# Redesigning a minibinder against a limonene-1,2-epoxide hydrolase domain

The target is a limonene-1,2-epoxide hydrolase domain-containing protein from Pseudomonadota.

Target sequence: MVASTLSAEQKKDVFREMTQAWEAKDWQKCASLFAPDGVLHSVMLDPCVGRQAFLERIEKAAKPNKHVKLHIQRMGTADEALIVERIDEIIIDGVGRSVPTVGILEFDGALISLWREYYDRPTLLKALGLSADPHA

Starting binder: SYEEEKRIMGNLVAAIEKASPDPAYAAGVEQVKIMVKNYLDKLAAAPKSEWNKLEDKFYAELMQYLIDQGMYEQAKIAYAFYNADI

Here is the predicted structure of the unmutated complex.
């Protein structure tokens, strides 16, 4: 039994589930897709280690007048990792701005063990209406 | 983590200070620092399950205070920080 290896299409389906849950603000569902020790890592920030830490971070980011849509552009695999190009739409008070992003996802069984994010940090800050980085 | 929140608050104070060069705002900037310190003390004393409510209340009070002082650009900075995560 090779339960520890998802097919490429299964990996894509897990990420589609993540985007649907995120857009629905179903944070518990988002967290359930992570392994207990799974890591979310934007490469310019400290890693967010563990399913519970991931949940706390995304719940903190959930603000009443803020909506995020994760527009998948393409997906593929390389060396068993899933690569996802997205344009993330960040809508604050009905005003949307877009941030191009590439994610690399690794899996432990059917669960995400790593989600590494590559994006231009100044572009994200501008989309959020910031001239200074809160995490500097 | 608490250390991350302290860093964010330090950056918030710095951004508000930078936006407040007019000496007329000096008292308002000092009050912001007091409000930030009180907020961080509340986080340190509260379980993490309460942090989002404390954050919401802090930013609502901070923004209202800044608006009341005529510090509108500073209020916009606070609002942007409030929405900054992810």
């Amino acid at each position: 039994m090779v339960a520890s290896t998802l097919s490429a299409e299964q990996k894509k389906d897990v990420f589609r589930e993540m985007t649907q849950a995120w857009e629905a603000k179903d944070w518990q569902k988002c967290a359930s897709l992570f392994a207990p020790d799974g890591v979310l890592h934007s490469v310019m920030l400290d890693p967010c280690v563990g399913r519970q830490a991931f949940l706390e971070r995304i719940e903190k980011a959930a603000k009443p007048n803020k909506h995020v849509k994760l527009h998948i552009q393409r997906m593929g695999t390389a060396d068993e990792a899933l690569i996802v190009e997205r344009i993330d739409e960040i809508i604050i008070d009905g005003v949307g701005r877009s941030v191009p992003t590439v994610g690399i996802l690794e899996f432990d069984g059917a669960l995400i063990s790593l989600w590494r994010e590559y994006y231009d940090r100044p572009t994200l800050l501008k989309a959020l209406g910031l001239s200074a980085d809160p995490h500097a | 983590s608490y250390e991350e929140e302290k860093r964010i608050m330090g950056n918030l104070v710095a951004a508000i200070e930078k936006a407040s060069p007019d000496p007329a705002y000096a008292a308002g900037v000092e009050q912001v620092k007091i409000m930030v310190k009180n907020y961080l003390d509340k986080l340190a004393a509260a379980p993490k399950s309460e942090w989002n409510k404390l954050e919401d209340k802090f930013y609502a009070e901070l923004m209202q205070y800044l608006i009341d002082q005529g510090m509108y650009e500073q209020a916009k900075i606070a609002y942007a920080f409030y929405n900054a995560d992810i």

Every structure and binding outcome here is a computed prediction, not a measurement.

## 1. A80D + D85Y

Binder A80 rests against target L130, while binder D85 contacts target K60, A61, K66 and H135. Is A80D + D85Y predicted to help or harm the complex?

It harms it greatly, and no reliable binding pose emerges. Charge beside a leucine or bulk at 85 could be responsible. The starting design remains the incumbent, the best so far and the parent of the next mutant.

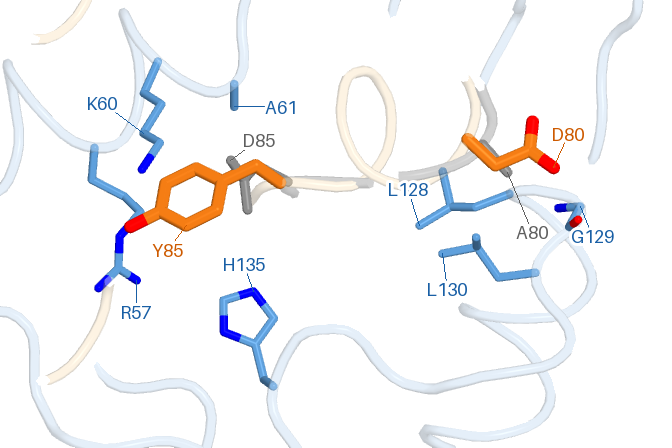
D85Y and A80D near target K60, L130 and H135, with old side chains gray, new ones orange and target residues blue. Here and below, any dashes link polar atoms that lie close in one sampled model; the text follows the consensus of the predictions, so the two can differ.

## 2. E5L + A80L

Binder E5 forms a salt bridge with target K60, and A80 touches target L130. Would E5L + A80L be expected to outbind the incumbent?

Probably not; it falls far short, with no dependable pose. The lost charge pair is a plausible cause, though neither change is isolated.

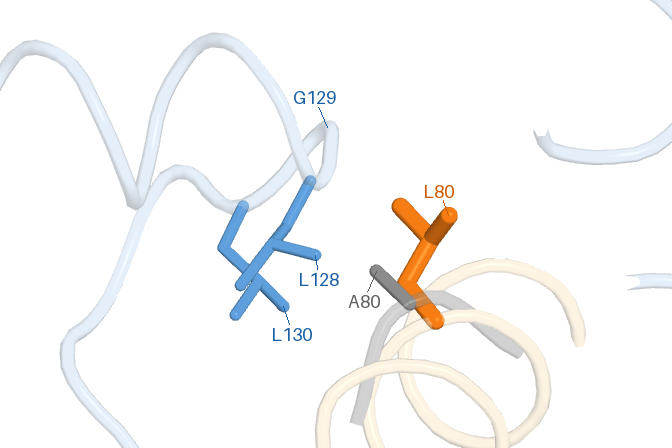
A80L beside target L128, G129 and L130.

## 3. S1D + I8T

Binder S1 has no lasting target contact, while I8 lies against target P134 and H135. Does S1D + I8T make predicted binding better or worse?

Far worse, and the binder's placement is uncertain. Threonine's hydroxyl may suit this packing site poorly.

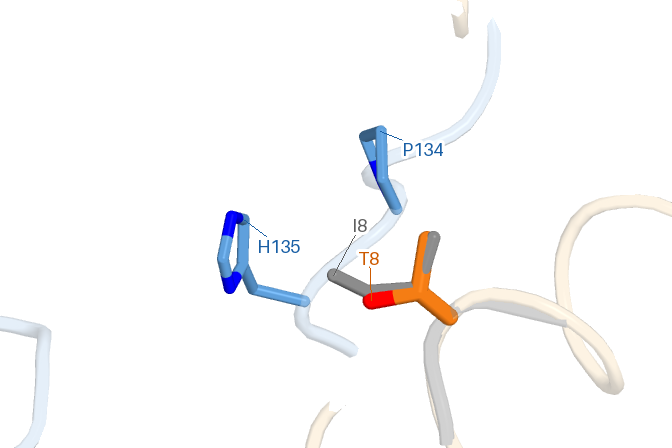
I8T overlaid on the earlier design's pose, by target P134 and H135.

## 4. N83E

Binder N83 makes a backbone hydrogen bond with target K66 and touches target I92. Is N83E harmful or helpful to the modelled complex?

Very harmful, leaving no convincing pose. The longer, charged glutamate probably fits badly beside the nonpolar isoleucine.

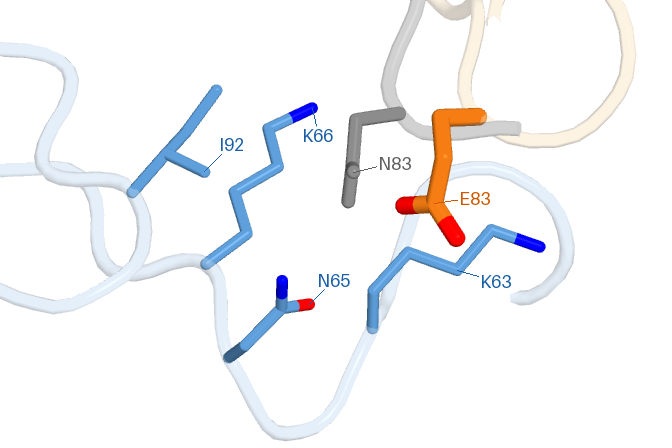
N83E among target K63, N65, K66 and I92.

## 5. I8V + F81W

Binder I8 touches target P134 and H135, and F81 touches target L130 and P134. If built, would I8V + F81W beat the incumbent?

Most likely, yes: predicted binding improves, and both changes carry forward. V8 keeps its partners, W81 also reaches target A132, and binder I86 gains target I90. A larger ring and a smaller aliphatic group may fit better together around the proline.

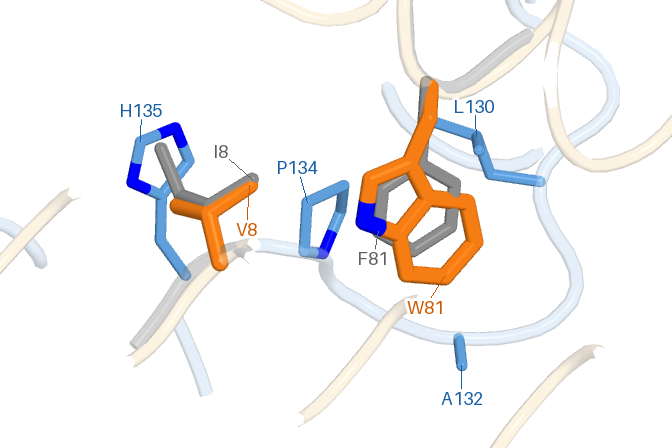
F81W and I8V around target L130, A132, P134 and H135.

## 6. K57E + A80L

Binder K57 makes no steady target contact, and A80 meets target L130. Does K57E + A80L strengthen or weaken predicted binding?

It strengthens it, and both changes stay. E57 remains off the interface, and L80 still meets L130. Binder R7 gains packing with target A136, while Y79 and W81 lose packing with target D93 and A132, respectively. Leucine may cover the hydrophobic patch more fully, though K57E could contribute.

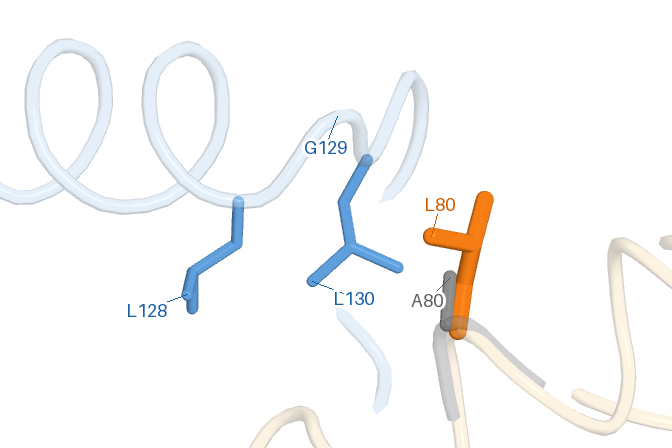
A80L next to target L128, G129 and L130.

## 7. R7E + Y82W

Binder R7 leans on target A136, and Y82 on target K63. Is R7E + Y82W expected to help or hurt?

It hurts badly. W82 adds target P64, but E7 only grazes the target's tail, and binder E4 and N83 lose target H135 and I92, respectively. Reversing the charge near target D46 may repel helix 1.

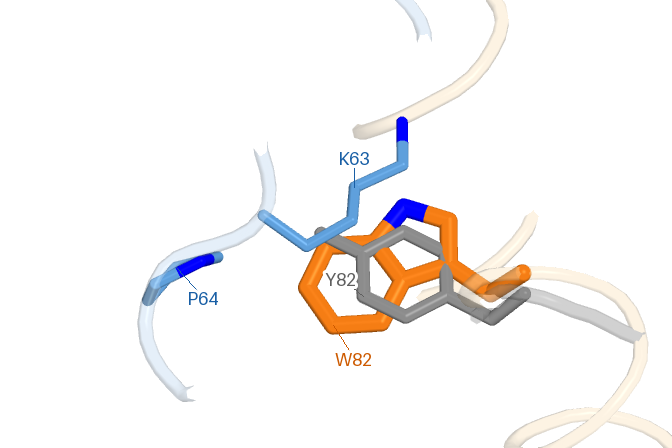
Y82W beside target K63 and P64.

## 8. E4M + E55K

Binder E4 hydrogen-bonds to target H135, and E55 pairs with target K60 and K63. Would E4M + E55K surpass the incumbent in predicted binding?

Probably not; it trails far behind, without a settled pose. A lysine facing two lysines is likely repelled, and methionine gives up the hydrogen bond.

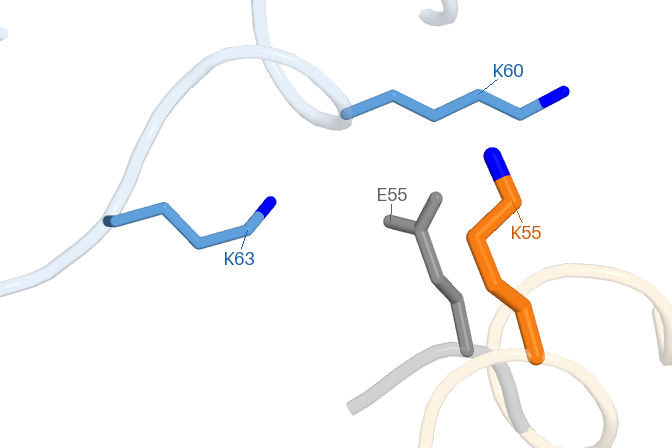
E55K with target K60 and K63.

## 9. E5D + A24S

Binder E5 pairs with target K60, while A24 has no regular partner. Does E5D + A24S leave modelled binding better or worse?

Better, making this mutant the incumbent. D5 keeps the salt bridge, and S24 stays unengaged. Binder R7 trades packing against target A136 for a salt bridge with target D46, I86 gains a backbone hydrogen bond with target R57, and D85 loses its bridge to K60. The shorter acid may subtly reseat the binder.

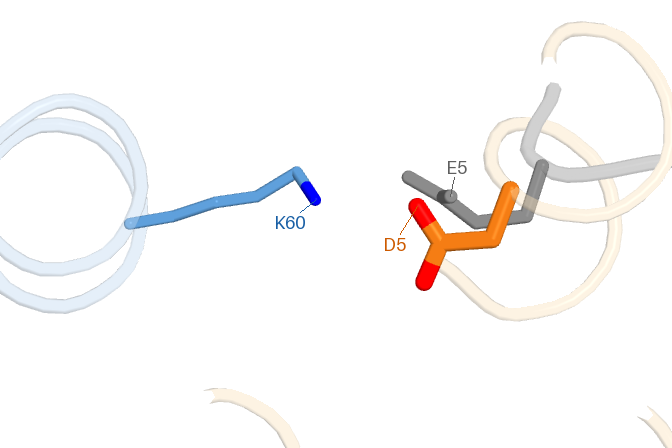
E5D beside target K60.

## 10. L80V + D85P

Binder L80 touches target G129 and L130; D85 touches target A61 and hydrogen-bonds with target K66 and H135. Is L80V + D85P predicted to be helpful or harmful?

Harmful. V80 keeps its partners, and P85 retains the K66 backbone bond and touches target K60, but the H135 bond disappears, as does binder R7's salt bridge. These polar losses may explain the drop.

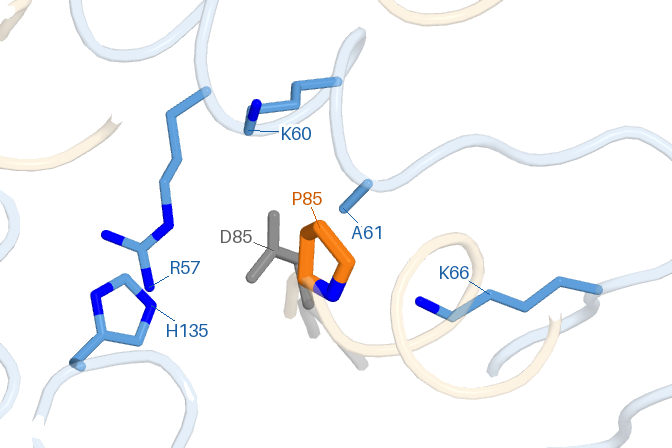
D85P among target K60, A61, K66 and H135.

## 11. Y79F + D85L

Binder Y79 hydrogen-bonds with target D93, and D85 with target K66 and H135. Should Y79F + D85L be expected to beat the incumbent?

No, it falls far short and cannot be placed reliably. Neither new side chain can hydrogen-bond, which probably matters at one or both sites.

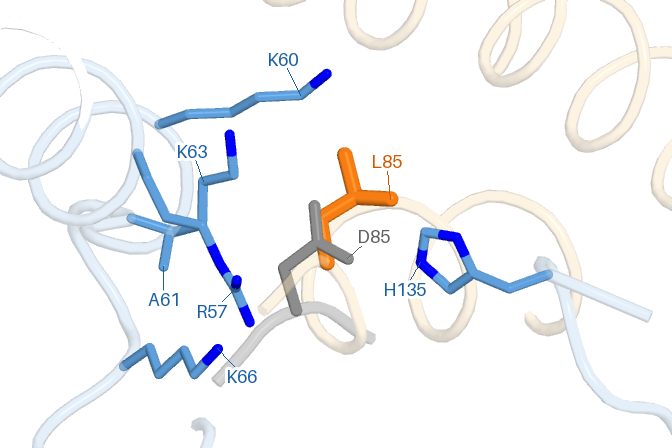
D85L near target K60, A61, K66 and H135.

## 12. E55L + Y79H

Binder E55 bridges target K60 and K63, and Y79 bonds to target D93. Is predicted binding better or worse with E55L + Y79H?

Far worse. H79 keeps its bond, but L55 merely rests against K60, and binder R7, N83 and D85 lose polar contacts. Removing the acid between the lysines is the likelier cause.

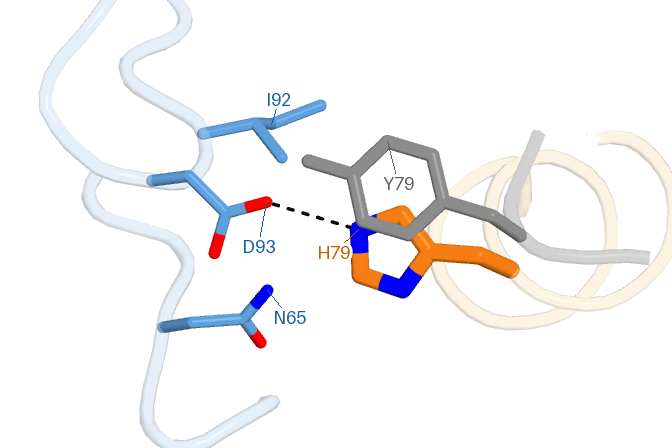
Y79H near target N65, I92 and D93.

## 13. D5Y + N11M

Binder D5 pairs with target K60, and N11 hydrogen-bonds to the target backbone at P134 and A136. Does D5Y + N11M help or harm the modelled complex?

It harms it severely, and no clear pose results. Both changes remove polar links that probably anchor helix 1.

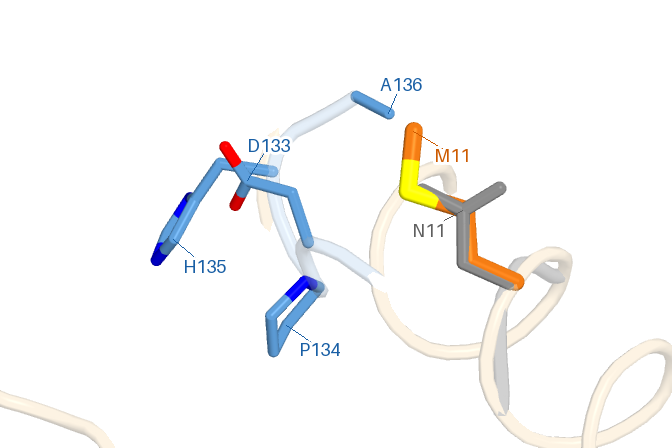
N11M overlaid on the earlier design's pose, along target D133 to A136.

## 14. D85T

Binder D85, in the terminal loop, contacts target A61, K66 and H135. Would D85T alone outbind the incumbent?

Probably not; predicted binding is weaker. T85 only brushes the target. Binder I86 gains contacts with target R57 and H135, but R7 and D56 lose salt bridges. Aspartate seems to position this loop better than branched threonine.

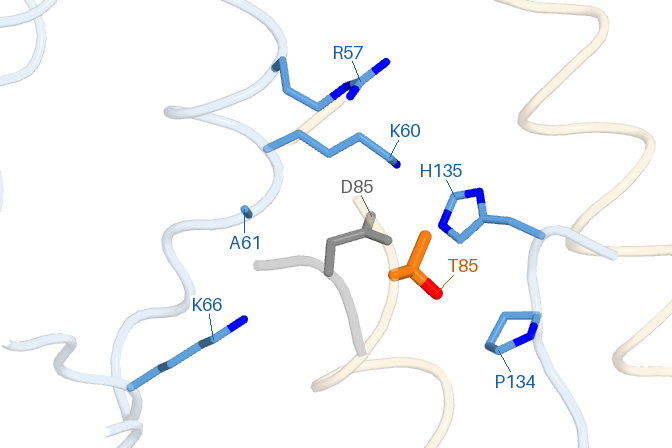
D85T among target K60, A61, K66 and H135.

## 15. M63H

Binder M63, in helix 3, has no persistent target contact. Does M63H leave predicted binding better or worse?

Better, and the change is kept. H63 has no persistent contact either, so the contacts do not explain the gain.

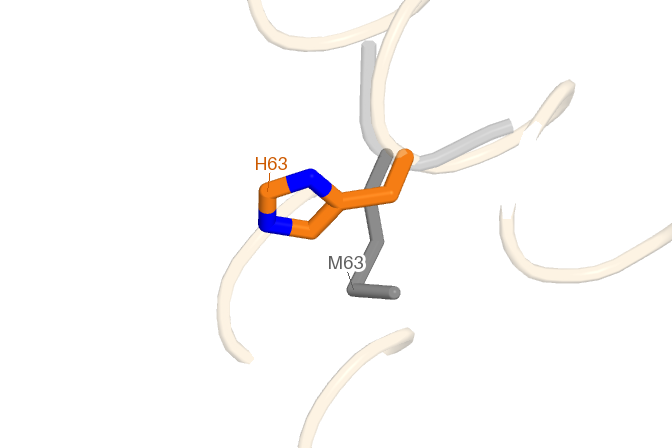
M63H, with no target residue near enough to draw.

## 16. D56A + I86D

Binder D56 pairs with target K63. I86 makes a backbone bond with target R57 and nestles against target I90, L124 and L128. Is D56A + I86D predicted to help or hurt?

It hurts greatly. A56 loses contact, and D86 swaps its partners for a salt bridge with target R121. Nearby contacts shift, with binder E55 losing its K63 bridge. The new charge pair probably cannot repay the lost packing and bridges.

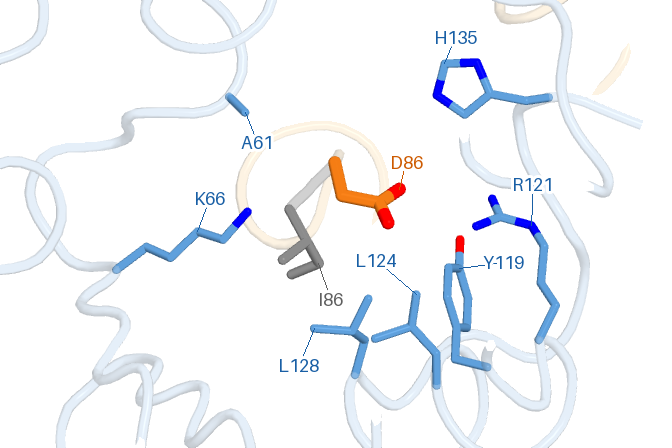
I86D near target R121, L124 and L128.

## 17. N11M + D85P

Binder N11 holds the backbone of target P134 and A136, and D85 contacts target A61, K66 and H135. Would N11M + D85P be expected to overtake the incumbent?

Probably not; it lags far behind, with no trustworthy pose. Losing hydrogen bonds from both positions may release the target's tail.

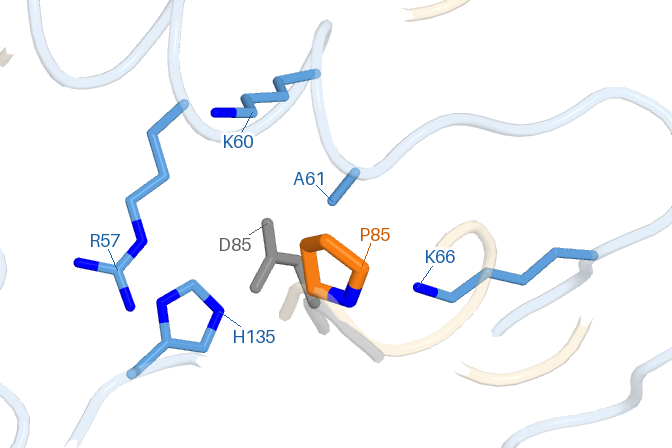
D85P beside target K60, A61, K66 and H135.

## What does this target want from a binder?

The best design carries E5D + I8V + A24S + K57E + M63H + A80L + F81W. It is predicted to bind far better than the start, with a confidently modelled interface.

Final binder: SYEEDKRVMGNLVAAIEKASPDPSYAAGVEQVKIMVKNYLDKLAAAPKSEWNKLEDEFYAELHQYLIDQGMYEQAKIAYLWYNADI

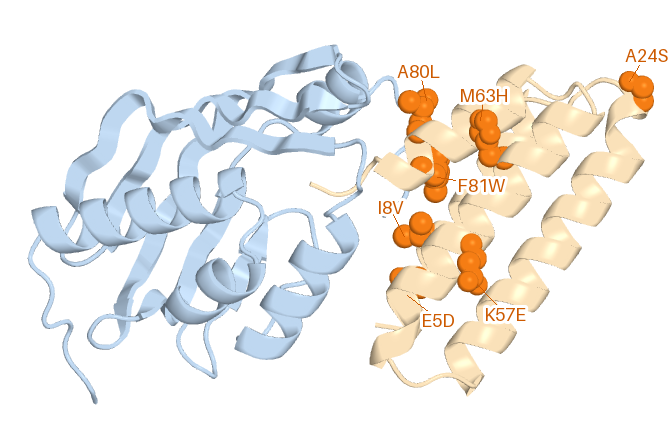
The final complex, target pale blue and binder pale orange, with side chains that differ from the start as orange spheres.

The predictions favor acids at binder positions 5, 55 and 56, facing target K60 and K63, and arginine at 7, facing target D46. They favor hydrophobic packing from V8, L80 and W81 around target L130 and P134, and from I86 against target I90, L124 and L128. Hydrogen bonds from binder E4, N11, Y79, N83 and D85 complete the fit.

They disfavor glutamate at 83 and every replacement tried for D85. Paired changes also suggest, less directly, avoiding reversed or removed charges at 5, 7 and 55, methionine at 11, and polar groups at 8, 80 and 86.